Engineer: The target is a bacterial DUF4926 domain-containing protein: MINQYDVVESLIDIPKENLYIGDKGTVVEDFDDNYCMVEFLQENSSIPKTVDPVPIMHKKNLKVVWKHNIKAIPK

The starting antibody Fv, numbered sequentially along each chain, is: VH: EVQLVESGGGLVQPGGSLRLSCAASGFTFGDHGMNWVRQAPGKGLEWVGQIRAPPLGSTTHYAESVKGRFTISRDDSKNSLYLQMNSLKTEDTAVYYCARISTNSKNKKGYWGQGTTVTVSS VL: DIVMTQTPLSLSVTPGQPASISCKSSQSLLVSDGHTFFNWVLQKPGQSPQRLIYEASKRASGVPDRFSGSGSGTDFTLKISRVEAEDVGVYYCMQLLRLITFGQGTKLEIK

Structure prediction before any mutation:
């Protein structure tokens, strides 16, 4: 399950976005079971590599590479 | 309960500086982006800027009207949000709110503090 | 920047009568998953702003059902089916898709 602040890897190419299989990004927002916003950065940079700085990605096209651990606290 | 309490407002002359604080409680502060919103007397709400949560590098964004003069920071060990205001102008006179504003219906309500007043006057 | 334009900017309503406030965004606020990055906020006299409607049509906790939001993409409407005295204040639309932008506000008064 992909949640906010997880680090994910793209499983697809989106050449118009300059996004390719294996590119890593951080989940900025987790919308629902299907979609999230992801920020993919240029190598060694805080600058987005994609045309849309925070493209919306279908979660089926993403693989979690690092889980953001959150303690259970009332929100 | 979620609480946001602003402080540090006051009277300052044009060209002066002032630092606002926002104390947060009732939620995991380090998991949330935070915003400053202001309201000039008799006017509408104006977004001032944001600071993103530490997992997103605590990066900041600013409205054009304050860019280069205002700096947002956070101290997650103190559950605190700050607004450093430099080169103040009379048009910066406003009530300043800190806010946790959700972009996502899955997770959150929006929360606003009670505000702190900044008056920039000669 | 996404510009939010509210109409009207001021509204005087007899108690028990309906009220309607429109807001237009300069860009679509709908994402492909059906989420809409649009809220209505109410600031009652002497109070901090509070969320009234989120995702264009969903009432926040404690908001009476006489308030309803609708809209798609760029055109949004807030309706109050029967205005009550406690509804006075300034209503703001806001977008949350690209940073945050507020409309100019609509002041609701009782006549």
């Amino acid at each position: 399950m992909i949640n906010q602040y997880d680090v994910v890897e793209s499983l697809i190419d989106i050449p118009k976005e300059n996004l390719y299989i294996g590119d890593k990004g951080t989940v900025v927002e987790d919308f629902d079971d299907n979609y999230c916003m992801v920020e993919f950065l240029q190598e060694n940079s805080s600058i987005p590599k994609t045309v849309d700085p925070v493209p919306i990605m279908h979660k089926k096209n993403l693989k979690v590479v690092w889980k953001h651990n959150i303690k259970a606290i009332p929100k | 309960e979620v609480q946001l309490v602003e402080s540090g407002g006051g009277l300052v002359q044009p060209g002066g500086s002032l630092r606002l604080s926002c104390a947060a409680s009732g939620f995991t502060f380090g998991d949330h982006g935070m915003n400053w919103v202001r309201q000039a007397p008799g006017k509408g709400l104006e977004w001032v800027g944001q600071i993103r949560a530490p997992p997103l590098g605590s990066t900041t964004h600013y409205a054009e009207s304050v860019k280069g003069r205002f700096t947002i920071s956070r101290d997650d060990s103190k559950n605190s949000l700050y607004l450093q205001m430099n080169s103040l102008k009379t048009e910066d006179t406003a009530v300043y709110y800190c806010a946790r504003i959700s972009t996502n219906s899955k997770n959150k309500k929006g929360y606003w503090g009670q505000g702190t007043t900044v008056t920039v006057s000669s | 920047d996404i510009v939010m334009t509210q109409t009207p900017l001021s509204l005087s309503v007899t108690p028990g009568q309906p009220a309607s406030i429109s807001c237009k965004s300069s860009q679509s606020l709908l994402v492909s998953d059906g989420h809409t990055f649009f809220n209505w906020v109410l600031q009652k006299p002497g109070q901090s702003p509070q969320r009234l409607i989120y995702e264009a049509s969903k009432r926040a906790s404690g908001v009476p059902d006489r308030f309803s939001g609708s809209g798609s993409g760029t055109d949004f409407t807030l309706k109050i089916s029967r205005v009550e005295a406690e509804d006075v204040g300034v209503y703001y639309c806001m977008q949350l898709l690209r940073l945050i932008t507020f409309g100019q506000g609509t002041k609701l008064e009782i006549k």

Analyst: Every structure and change in binding discussed here is predicted, not measured.

Engineer: What does the first step, heavy D31N with light L97D, do?

Analyst: The modelled interface deteriorates. Heavy D31 makes a backbone hydrogen bond to target Y5, and light L97 grazes target M37. The variant cannot be placed reliably, so contacts cannot explain the decline.

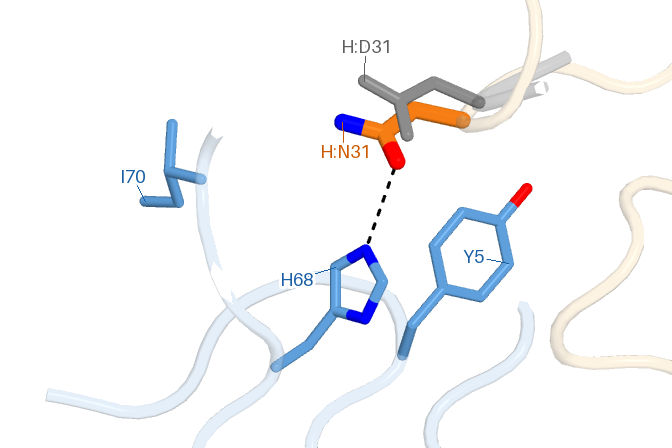
Heavy D31N, with the old side chain gray, the new one orange, and target Y5, H68 and I70 blue. These views use one predicted model apiece and draw its polar contacts as dashes; the discussion ignores those that don't recur across predictions.

Engineer: And heavy P55I with heavy T103N?

Analyst: The modelled interface deteriorates sharply. Heavy P55 rests against target Y5 and H68, while heavy T103 hydrogen-bonds to target E29. The new binding arrangement is uncertain, and neither swap can be blamed alone.

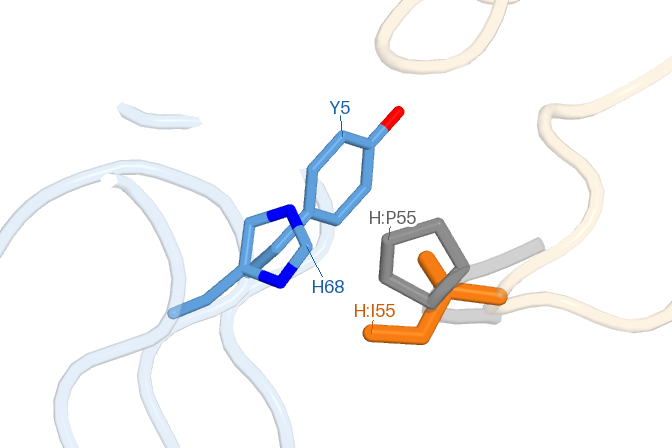
Heavy P55I beside target Y5 and H68.

Engineer: What about heavy T103K?

Analyst: The modelled interface holds level. Lysine trades the hydrogen bond to target E29 for packing against target E29, F31 and M37, while heavy K106 loses its salt bridge to target D30. These changes may cancel, and the starting design stays.

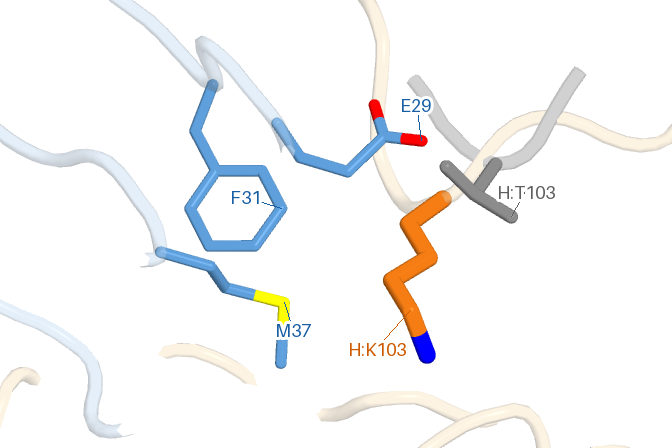
Heavy T103K with target E29, F31 and M37.

Engineer: How does heavy D31E fare?

Analyst: It improves the modelled interface, giving the best design so far. This CDR-H1 residue keeps its backbone hydrogen bond to target Y5 and adds packing and a hydrogen bond with target H68. The charge is unchanged, so glutamate's extra reach probably matters.

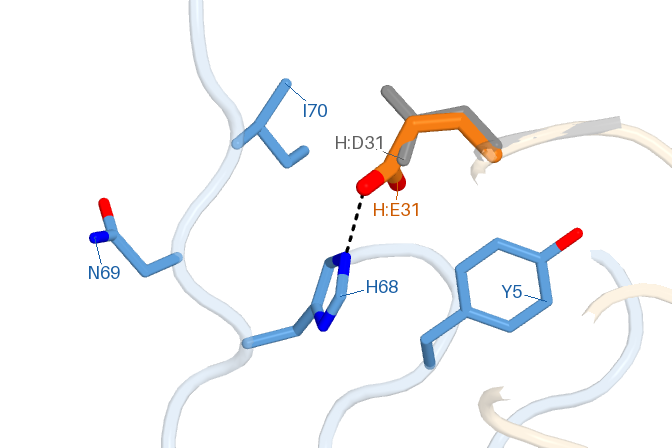
Heavy D31E near target Y5, H68, N69 and I70.

Engineer: What happens with heavy G33H, in the same loop?

Analyst: The modelled interface deteriorates. Glycine only brushes target Y5, whereas histidine packs against it and hydrogen-bonds to target E29 and the backbone of target V28. However, the binder shifts: heavy S105 gains a backbone hydrogen bond with target F31, and light H35 loses its packing there. Making room for the ring may cost more than the new bonds repay.

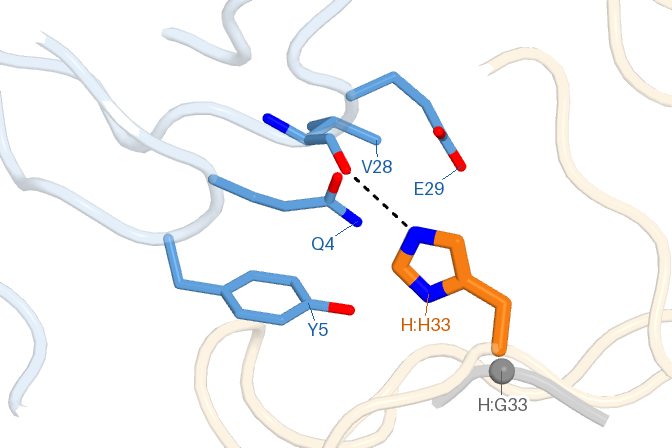
Heavy G33H among target Q4, Y5, V28 and E29.

Engineer: And heavy T103R with light V31N?

Analyst: The modelled interface improves, and both swaps carry forward. Heavy T103, in CDR-H3, only skims target E29 and F31 by this point. Arginine lies against target E29 and M37, forming a salt bridge and a backbone hydrogen bond with that glutamate. Light position 31 contacts target I56 either way. The charge pairing plausibly helps, but its contribution is not isolated.

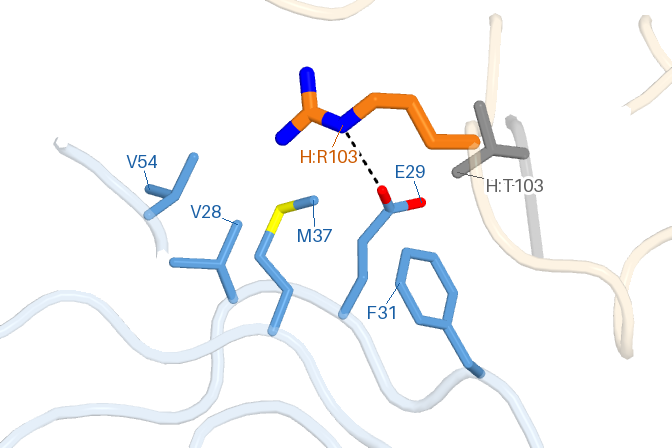
Heavy T103R with target V28, E29, F31, M37 and V54.

Engineer: What do light G34R and H35F do in CDR-L1?

Analyst: They improve the modelled interface and join the best design so far. Where glycine has no lasting contact, arginine packs against target Y35 and hydrogen-bonds to it, although light D33 stops packing there. Phenylalanine keeps histidine's contact with target F31 and adds target Y35 and I56. Together they seem to cover this aromatic, hydrophobic patch more fully.

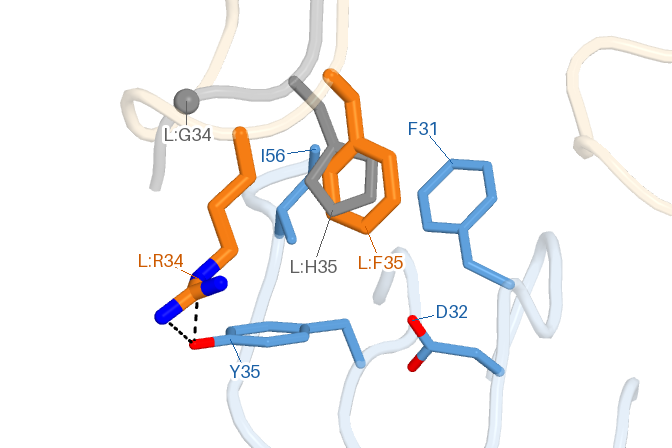
Light H35F and G34R beside target F31, D32, Y35 and I56.

Engineer: What about heavy P55L, in CDR-H2?

Analyst: The modelled interface deteriorates severely. Leucine touches target Y5 and H68 as proline does, and heavy K106 even gains a salt bridge to target D30 and packing with target F31. The contacts do not explain the drop. Proline's rigid ring may shape the loop, which would also fit the step containing heavy P55I.

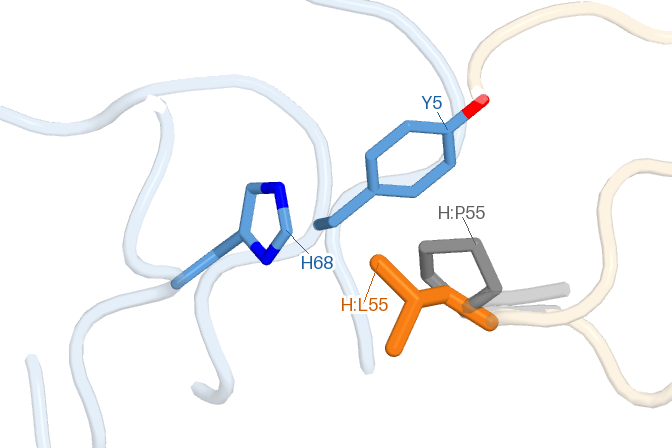
Heavy P55L next to target Y5 and H68.

Engineer: How do heavy I101L and R103K fare?

Analyst: The modelled interface is essentially unchanged, so neither is kept. Heavy position 101 has no stable target contact with either side chain. Lysine retains arginine's packing against target E29 and M37 without the salt bridge or backbone hydrogen bond, suggesting those bonds are dispensable.

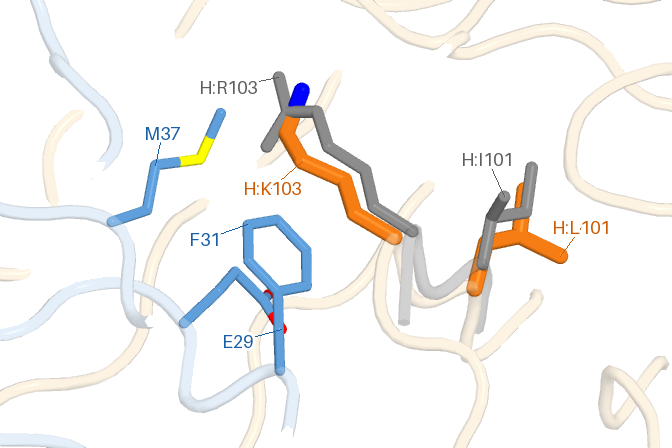
Heavy R103K and I101L with target E29, F31 and M37.

Engineer: And heavy L56E with light N31K?

Analyst: This step makes the modelled interface deteriorate. Heavy L56 sits against target Y5, T26 and V28, and glutamate gives up the threonine contact. Light K31 still touches target I56, adds a salt bridge to target D52, and packs against target V54 while hydrogen-bonding to its backbone. Elsewhere, heavy E31, heavy N104 and light F37 lose packing with target H68, F31 and I56, respectively. A charge on leucine's largely nonpolar patch may be costly, but either swap could be responsible.

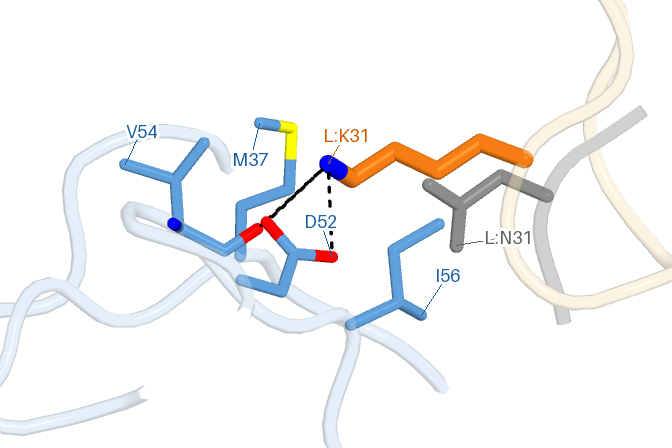
Light N31K near target M37, D52, V54 and I56.

Engineer: What comes of heavy P54K with heavy R103K?

Analyst: The modelled interface stays about the same, and the pair is set aside. Neither residue at heavy position 54 engages the target consistently. Heavy K103 again keeps only the packing with target E29 and M37, while heavy N104 gains a hydrogen bond to the backbone of target D30.

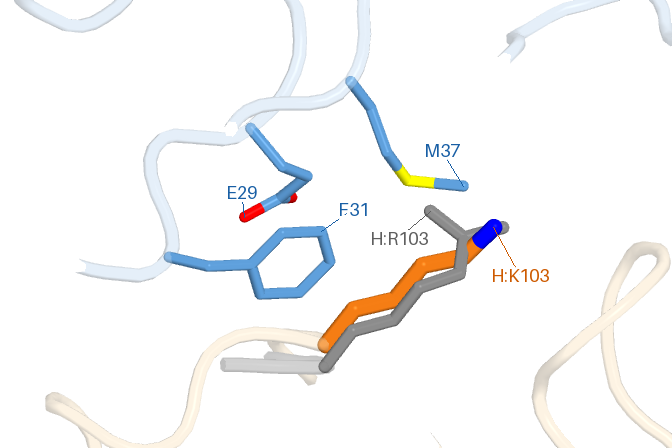
Heavy R103K beside target E29, F31 and M37.

Engineer: What about heavy N104Y with light R34V?

Analyst: The modelled interface hardly changes, so the best design so far stands. Tyrosine preserves the backbone hydrogen bond to target E29 and packing with target F31, but no longer packs against the glutamate. Valine touches target Y35 without arginine's hydrogen bond, hinting that packing may suffice there.

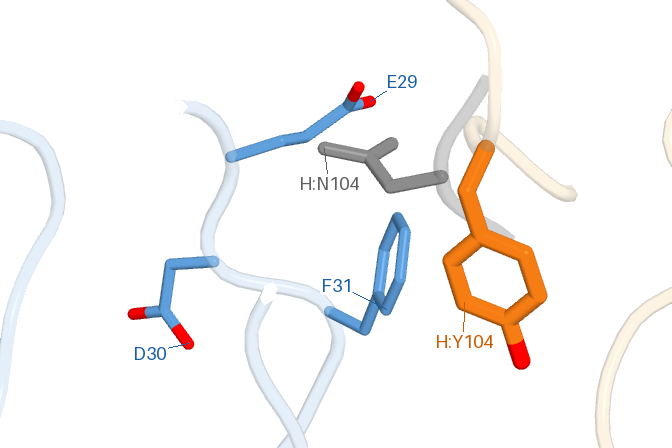
Heavy N104Y with target E29, D30 and F31.

Engineer: And heavy S105N with light S32N?

Analyst: The modelled interface improves, and both swaps are kept. Heavy position 105 loses its faint contact with target F31, and light position 32 rests on target I56 before and after. Heavy R103 also loses its salt bridge and backbone hydrogen bond to target E29. These contacts leave the gain unexplained.

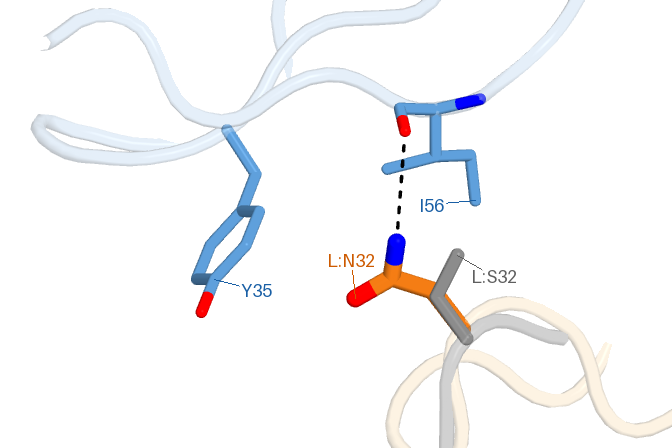
Light S32N near target Y35 and I56.

Engineer: How do heavy R103Y and light N31M fare?

Analyst: The modelled interface holds steady, and neither is adopted. Tyrosine packs against target F31 instead of target E29 and M37. Light N31 now hydrogen-bonds to target D52 and lies against target I56, whereas methionine only grazes both. Light F37 also loses its packing with target I56. It is unclear why these losses cost so little.

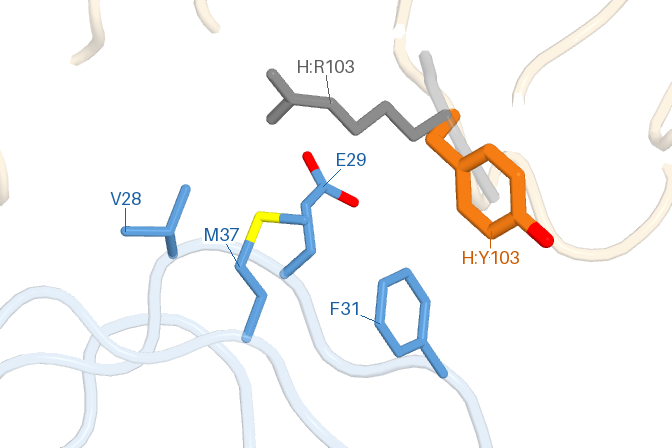
Heavy R103Y among target V28, E29, F31 and M37.

Engineer: What happens with light F35H and light R98G?

Analyst: The modelled interface deteriorates steeply. Histidine keeps contact with target F31 and I56 but loses target Y35, and glycine removes the CDR-L3 salt bridge to target D52. Heavy K106 gains a salt bridge to target D30, which apparently cannot compensate. Either loss could drive the decline.

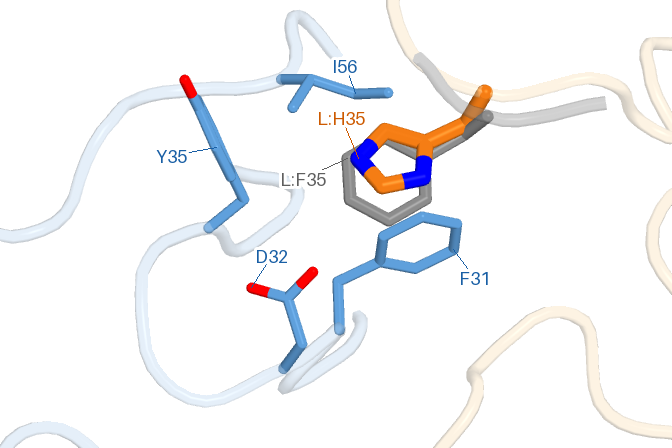
Light F35H beside target F31, D32, Y35 and I56.

Engineer: Which design comes out best overall?

Analyst: The one carrying heavy D31E, T103R and S105N with light V31N, S32N, G34R and H35F. Its modelled interface improves greatly on the start and is predicted with confidence.

Its sequence is: VH: EVQLVESGGGLVQPGGSLRLSCAASGFTFGEHGMNWVRQAPGKGLEWVGQIRAPPLGSTTHYAESVKGRFTISRDDSKNSLYLQMNSLKTEDTAVYYCARISRNNKNKKGYWGQGTTVTVSS VL: DIVMTQTPLSLSVTPGQPASISCKSSQSLLNNDRFTFFNWVLQKPGQSPQRLIYEASKRASGVPDRFSGSGSGTDFTLKISRVEAEDVGVYYCMQLLRLITFGQGTKLEIK

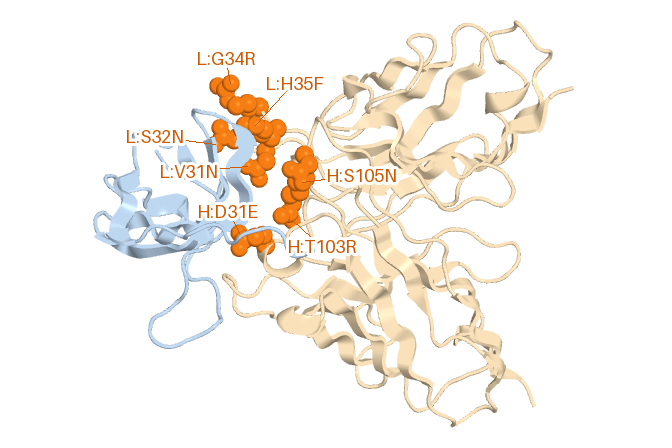
The whole final complex, with the target pale blue, the binder pale orange, and side chains that differ from the start as orange spheres.

Engineer: So what does this target want from a binder?

Analyst: The predictions favor covering two largely nonpolar patches, with polar partners around them. Near target Y5, T26, V28 and H68, that means compact or hydrophobic residues at heavy A53, P55 and L56, plus heavy E31 reaching the histidine. Across target F31, Y35, M37 and I56, it means aromatic light F35 and F37, supported by light R34, N31 and N32, although the swaps there come in pairs and share credit.

The favored design also pairs heavy R52 with target E39 and light R98 with target D52. Heavy position 103 appears to accept arginine, lysine or tyrosine, and heavy position 104 asparagine or tyrosine.

The predictions argue against replacing heavy P55 or putting a bulky ring at heavy G33. Less certainly, they disfavor a charge at heavy L56 and giving up light F35 or R98. An extra salt bridge or hydrogen bond does not by itself ensure better predicted binding.